# Side-chain substitutions in a minibinder against a bacterial methyltransferase

The target is a bacterial class I SAM-dependent methyltransferase.

Target sequence: MADVKNINRAVSDMSSEALFMDIYARCKPYTMTSMERMYALYKATEYVVKNNIAGDVVECGVWKGGSAMLSALTLMKMGGSDRHISLYDTYSGMSAPSHKDISYAGERADERWAEFNRDGHNEWCYSSLEEVRENLFSSGYPQNNIRFIKGQVEETLLSATPGQIAILRLDTDWYDSTHCELVHLFPKLSAGGVLIVDDYGHWKGAKEAVDRYFEEFNVKMLLNRIDYTGRIGIKA

Starting binder: QLTPAEELMFLKKESVNILMEILEEAKAQGIKATLEEIEEVVENNVKERAKLYGMGAQVKKAVKMAMGENPKQVKELNQ

The predicted pose of the binder on its target:
């Protein structure tokens, strides 16, 4: 009866949705994000459009832009392309981790990060602003509705941010960046809006940042499991 | 449009995702397994997804990388 070989991670509920699969196929060259996490973003986007949840789509940590492209294509299909999409990234690779940033398997991020250092940037998850802009513009989303905000979030979030957010996707891995993103952006997430944390299970720093923020600010919000690392919740 | 190296990395990340999900489900059910049994079930699941991606050639290599990178997690189920 109980045999590991009988465990099946079937995807038929996702793969039977032709619109999702078409959009996912277009985004796949630009993402390392799992099908489950991409599907969660697709459904979140459908939900905010269908329920008229006010606000922008905001993503912190973009890489080649595949998940941002998925949001853009989904919005276009559902008649929501008047929304702004704001994309916060260093566009220079991963920022420096701290001692809190240890993977679920015990890998120290500071050691790996040091291996990728180059003069003026870090090659870990590096994509230039020009590359990401070209990728997003290839979607056909209205260019004036896409904002690219270059720099470390600890600096860029001190400037004007979107006034209201419908979907907030956090994918910057580290304790310091994730905590900063929550402090500055979570208060602007609309009632009924969606929080996605891409790295909750993989990076201990990201998990700690979320857990501490929720405790410190008395946030009573269900964070449901997407896969081993991704989490999604709706703000009450 | 992914290079072969990027495709291998994508499949490796997929393999880690599937490995962690299988280990969690097996642990929840009290299932124990050999290293070979764990690798086989992960490979079978990754192969099914690879058909959807059109990325079949590097699955076995990707799964071996994922297993090798997560020895402690795998040992928790090992008999």

Every structure and effect described here comes from computational modelling of the interface, not from measurement.

## L2M

The binder's Leu2 rests against target Pro29. With methionine there, would the binder hold on more firmly?

Prediction: No, about as firmly as before. Met2 keeps the Pro29 contact, so either hydrophobic side chain seems to serve. The starting design remains the template, the best design so far on which each variant is built.

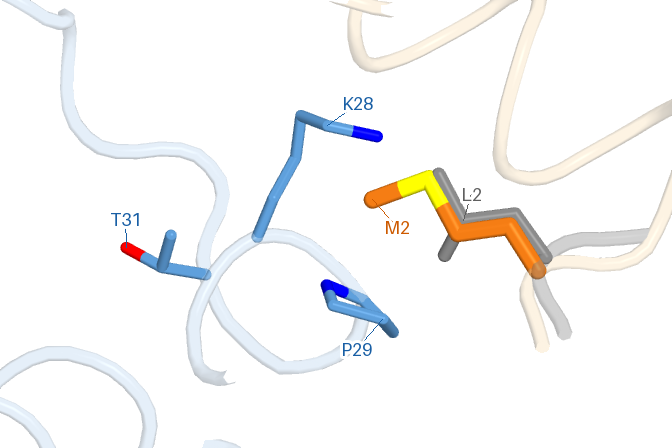
L2M near target Pro29, with the old side chain gray, the new one orange and target residues blue. Dashes in these pictures mark polar contacts in a single prediction; the text goes by what most predictions agree on, which may be fewer bonds.

## E37Y

Glu37, in binder helix 2, grazes target Val4 and Lys5. If we swap in E37Y, does the binder hold on any differently?

Prediction: Yes, it loses much of its modelled hold. No reliable pose emerges, so the contacts cannot tell us why.

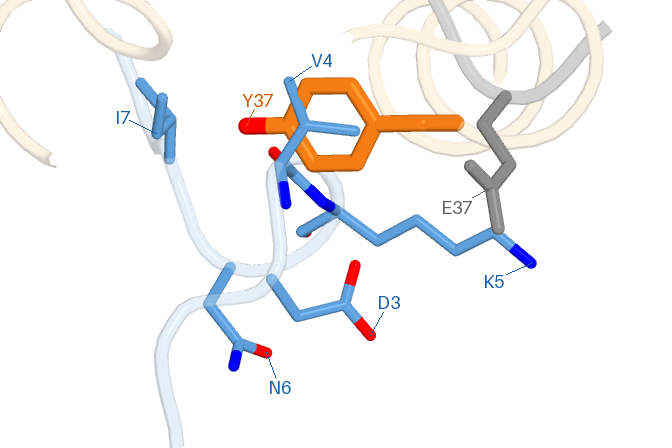
E37Y laid onto the template's pose, near target Val4 and Lys5.

## E21Q, E40P and Y53E

Binder Glu21 forms salt bridges with target Arg9 and Arg225, Glu40 pairs with target Lys5, and Tyr53 lies against target Tyr24, Lys28 and Met35. Do these three substitutions leave affinity intact?

Prediction: Yes, predicted affinity is essentially intact. Those salt bridges go, but Gln21 hydrogen-bonds to Arg9, and Glu53 keeps the old packing while hydrogen-bonding to Tyr24. Gains may offset losses, and the template is unchanged.

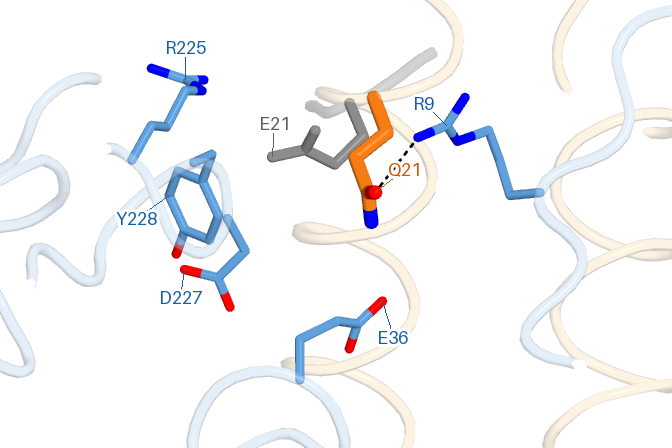
E21Q beside target Arg9, Arg225, Asp227 and Tyr228.

## L52K

Binder Leu52 lightly brushes target Val11, Ser15 and Met35. Would lysine here give a firmer hold?

Prediction: No, the expected hold is far weaker. Lys52 only skims target Ser15 and Met21, and binder Glu21 loses its salt bridge to target Arg9. A charge is probably unwelcome in this largely nonpolar patch.

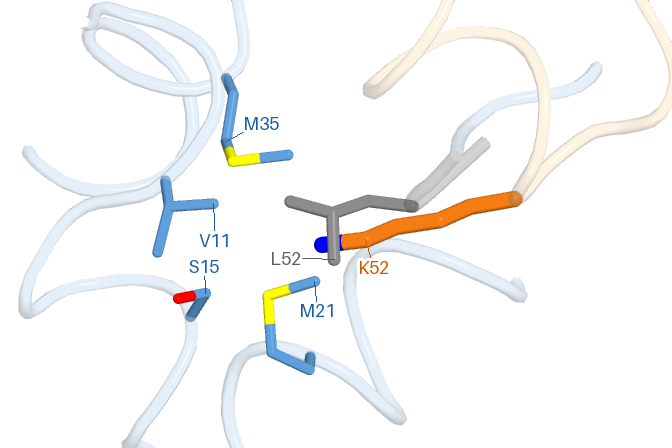
L52K among target Val11, Ser15, Met21 and Met35.

## E14H, N17H and E21D

In binder helix 1, Glu14 sits near the like-charged target Glu36, while Asn17 and Glu21 lie against target Asp227 and Tyr228. If we swap in all three substitutions, does the hold change?

Prediction: Yes, it weakens greatly in the model. Both histidines meet target Ser34, and His17 hydrogen-bonds to target Arg37. Asp21 keeps the salt bridge to target Arg225 but not to Arg9. Its shorter reach may matter, though no substitution can be blamed individually.

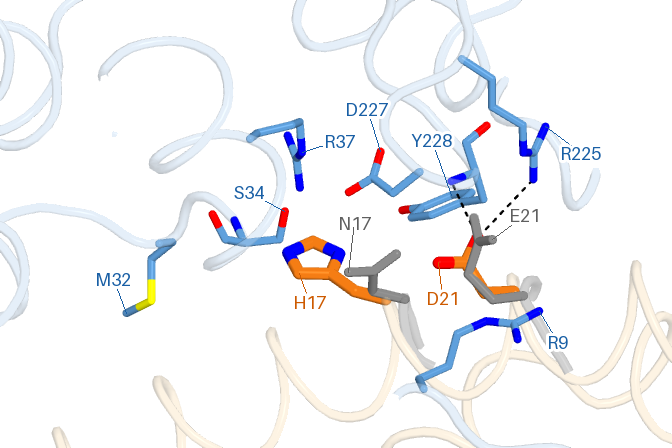
E21D and N17H near target Arg9, Ser34, Arg37 and Arg225.

## Q1G

The binder's first residue, Gln1, leans on target Pro29. Does Q1G leave affinity where it was?

Prediction: No, computed affinity actually increases. Gly1 has only glancing contact with target Pro29 and Lys64, which does not explain the gain. This variant becomes the template.

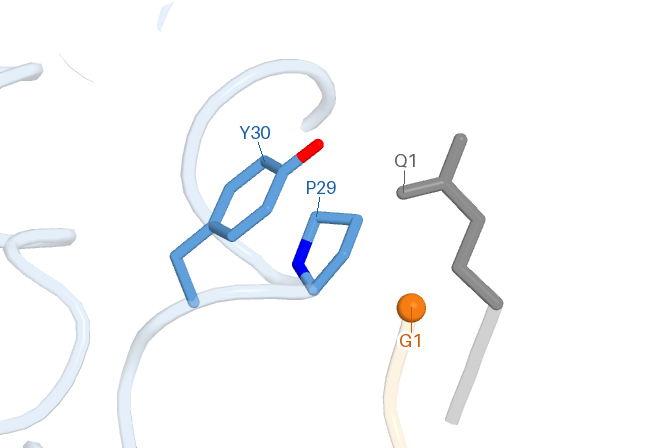
Q1G beside target Pro29 and Tyr30.

## G1M

Binder Gly1 hardly reaches target Pro29. Had methionine taken its place, would the binder hold on more firmly?

Prediction: No, less firmly. Met1 settles against Pro29, but binder Glu37 and Glu40 lose their contacts with target Lys5. A shift elsewhere may outweigh the added packing, and Gly1 stays.

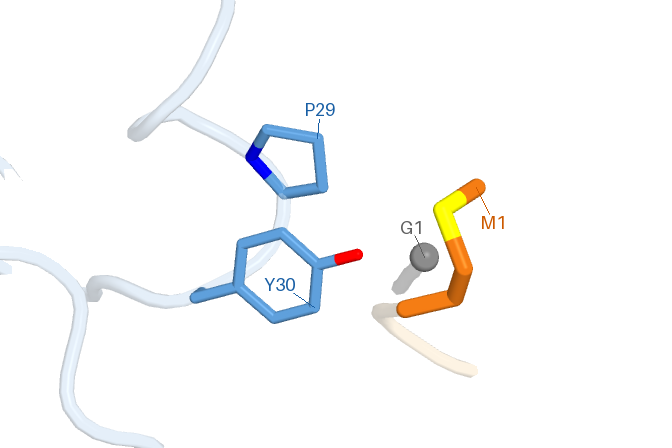
G1M next to target Pro29 and Tyr30.

## V16K, N17E and N45E

Binder Val16 and Asn17 touch target Tyr228, Asn17 also meets target Asp227, and Asn45 hydrogen-bonds to the backbone of target Arg9. If we swap in these three charged residues, does the binder hold on differently?

Prediction: Yes, far more weakly, and the model cannot place it with confidence. Glu17 might repel Asp227, but the three effects cannot be separated.

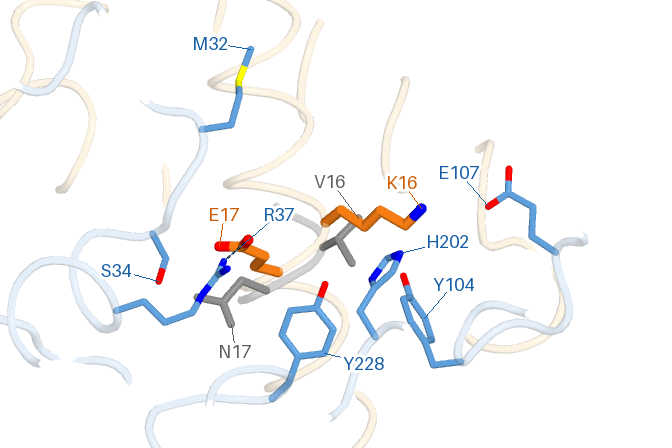
N17E and V16K with target Arg37, Tyr104 and Tyr228.

## M20R

Binder Met20 nestles against target Tyr104 and Tyr228. Does M20R leave affinity intact?

Prediction: No, predicted affinity drops. Arg20 reaches both rings, but binder Gln73 loses contact with Tyr104. This aromatic patch seems to prefer an uncharged, hydrophobic partner.

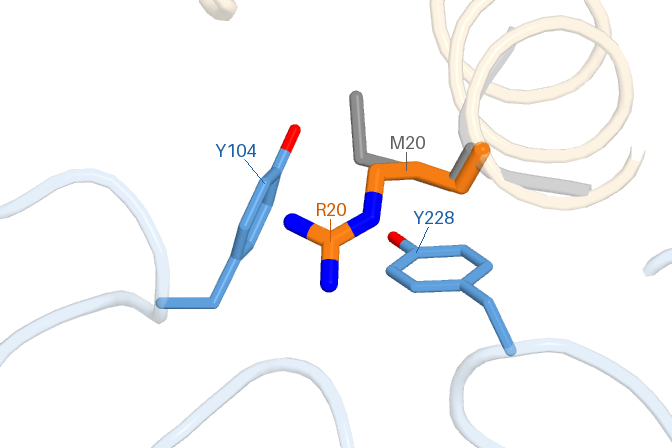
M20R against target Tyr104 and Tyr228.

## N70D

Asn70, in a binder loop, touches target Tyr104 and hydrogen-bonds to it. Would aspartate give a firmer hold?

Prediction: No, the modelled hold is much the same. Asp70 stays against the ring without the hydrogen bond, suggesting that this bond contributes little. The template keeps Asn70.

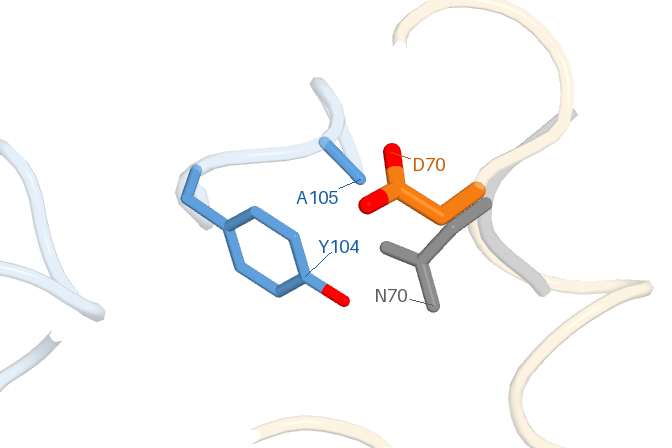
N70D near target Tyr104 and Ala105.

## K27R, L35F and A66V

Lys27, Leu35 and Ala66 lie in binder helices 1, 2 and 3, none in lasting contact with the target. If we swap in all three substitutions, does the hold change?

Prediction: Yes, the binder is expected to hold on better. The new residues make no lasting target contact either. An effect on the binder's own fold is possible, but the contacts give no explanation. All three enter the template together.

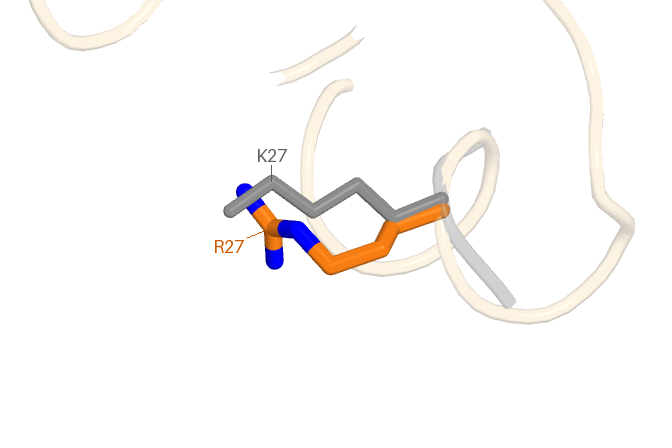
K27R, with no target residue close enough to draw.

## I38V

Ile38, in binder helix 2, has no consistent contact with the target. Does I38V leave affinity intact?

Prediction: Yes, computed affinity holds steady. Val38 also stays off the target, so the lost methyl group probably matters little. The template retains Ile38.

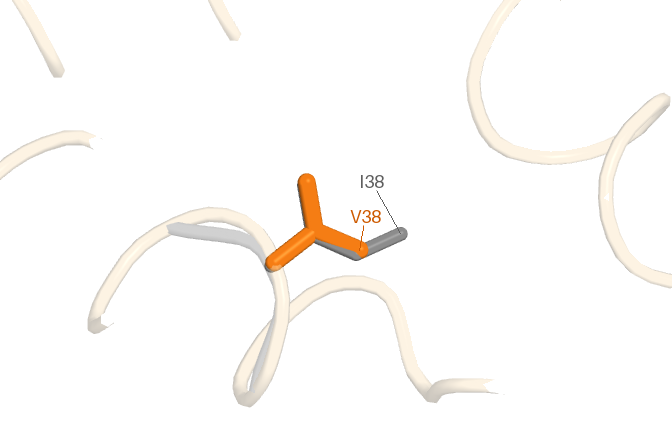
I38V, with no target residue near enough to show.

## I22D

Binder Ile22 sits against target Ile7 and Arg9. With aspartate there, would the binder hold on more firmly?

Prediction: No, far less firmly. Asp22 scarcely reaches Ile7, and binder Leu2, Lys13 and Glu21 also lose packing. Even beside a positive arginine, this position appears to need hydrophobic surface more than negative charge.

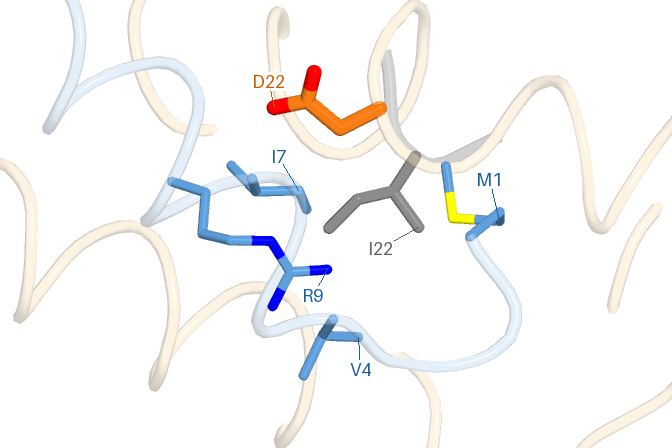
I22D near target Val4, Ile7 and Arg9.

## Y53V

Binder Tyr53 spans target Tyr24, Lys28 and Met35. If we swap in Y53V, does the binder hold on any differently?

Prediction: Yes, its modelled hold weakens. Val53 touches Tyr24 and Lys28, with a backbone hydrogen bond to the latter, but misses Met35. Length may be what counts, since the earlier Glu53 reaches all three.

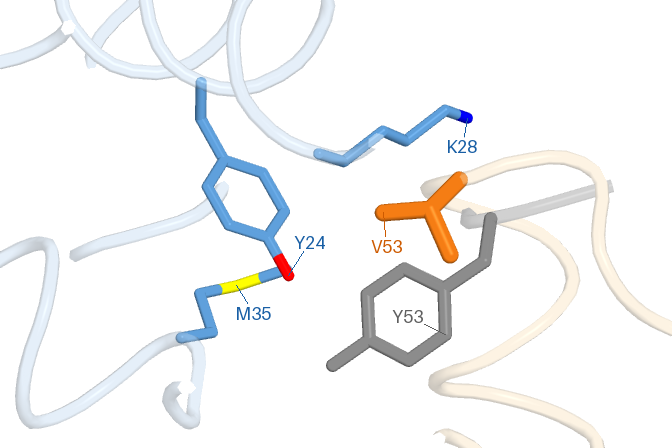
Y53V facing target Tyr24, Lys28 and Met35.

## E6T

Binder Glu6 lies on target Met32 and forms a salt bridge with target Lys64. Does E6T leave affinity intact?

Prediction: No, expected affinity falls. Thr6 only grazes Met32, and the salt bridge is gone. Threonine likely lacks both the reach and the charge for this site.

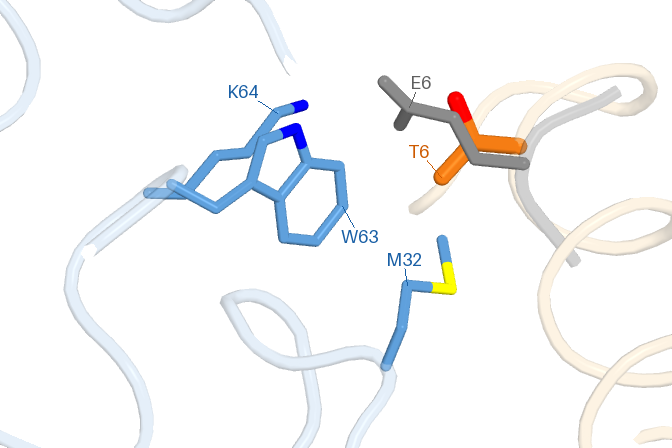
E6T beside target Met32, Trp63 and Lys64.

## I18Q, I22Y and E24Q

Binder Ile18 brushes target Arg9, Ile22 rests on target Ile7 and Arg9, and Glu24 pairs with target Arg225. Would these three substitutions give a firmer hold?

Prediction: No, the computed hold is much weaker. Gln18 still brushes Arg9, Tyr22 meets target Val4 and Ile7, and Gln24 trades a salt bridge for a hydrogen bond. Binder Glu25 and Asn45 lose their bonds to Arg9. Disruption around that arginine is a plausible cause, though no single substitution is isolated.

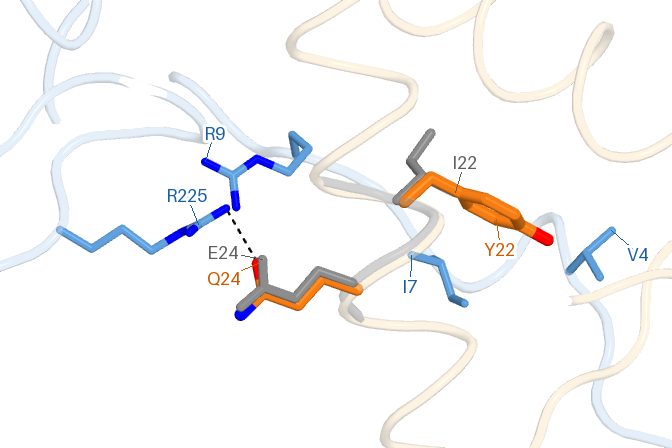
I22Y and E24Q near target Val4, Ile7, Arg9 and Arg225.

## L2M, R49K and L52F

Binder Leu2 touches target Pro29 and Trp63, Arg49 bonds to target Glu36 and the Arg9 backbone, and Leu52 skims target Val11, Ser15 and Met35. If we swap in this variant, does the hold change?

Prediction: Yes, the binder is expected to lose hold. Phe52 gains packing against target Ser15, Met21 and Met35, but Met2 misses Trp63 and Lys49 keeps only the Glu36 salt bridge. L2M alone is neutral on the starting design, which tentatively points to the other two.

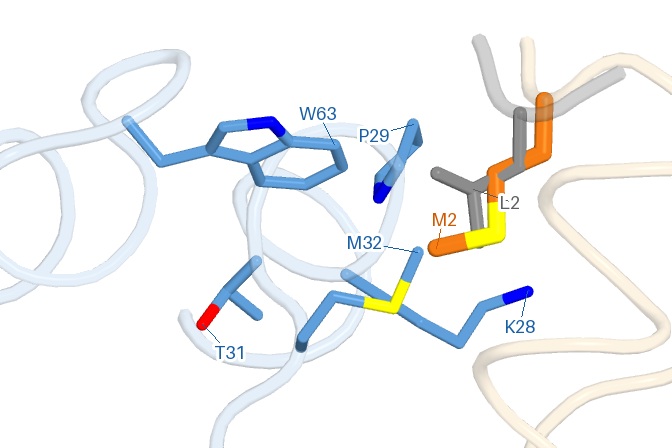
L2M near target Pro29, Met32 and Trp63.

## G1Q

Binder Gly1 makes only faint contact with target Pro29. Does restoring glutamine leave affinity intact?

Prediction: Yes, modelled affinity is about the same, and Gln1 touches Pro29 just as faintly. Glycine's earlier advantage may depend on the rest of the sequence. The template keeps Gly1.

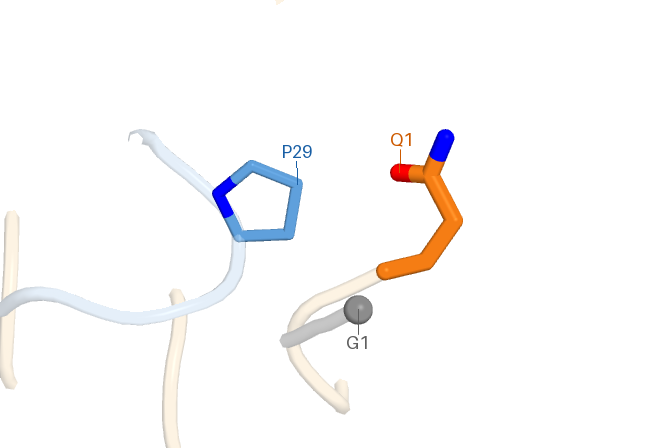
G1Q beside target Pro29.

## What does this target want from a binder?

The best design carries Q1G, K27R, L35F and A66V. It is predicted to bind better than the start, with a confidently modelled interface.

Final binder: GLTPAEELMFLKKESVNILMEILEEARAQGIKATFEEIEEVVENNVKERAKLYGMGAQVKKAVKMVMGENPKQVKELNQ

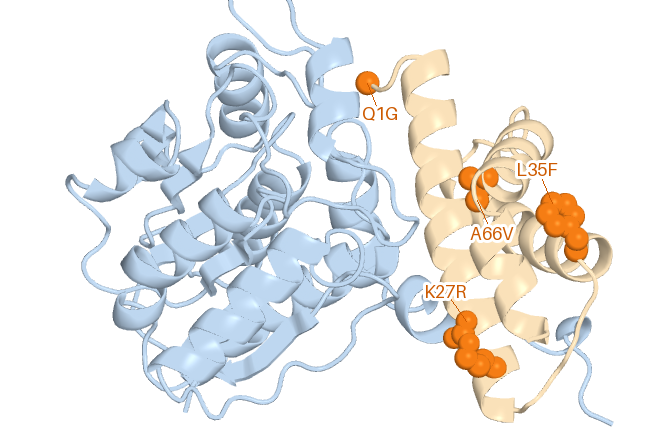
The final complex, with the target pale blue, the binder pale orange and side chains that differ from the start as orange spheres.

The gains arise at positions with little or no target contact, and the predictions favor preserving the interface carried by binder helices 1 and 2. They favor hydrophobic side chains at binder position 20, against target Tyr104 and Tyr228, and at 22, against target Ile7 and Arg9. Binder position 53 appears to need enough length to reach target Met35.

Among polar contacts, they favor binder Glu6 opposite target Lys64. Less certainly, they favor keeping the network that binder Glu21, Glu24, Glu25, Asn45 and Arg49 form with target Arg9, Glu36 and Arg225, although one combined variant tolerates Gln21.

The binder changes they disfavor most clearly are aspartate at 22, tyrosine at 37 and lysine at 52, followed by methionine at 1, threonine at 6, arginine at 20 and valine at 53. Above all, they argue against placing charge where a hydrophobic side chain faces the target.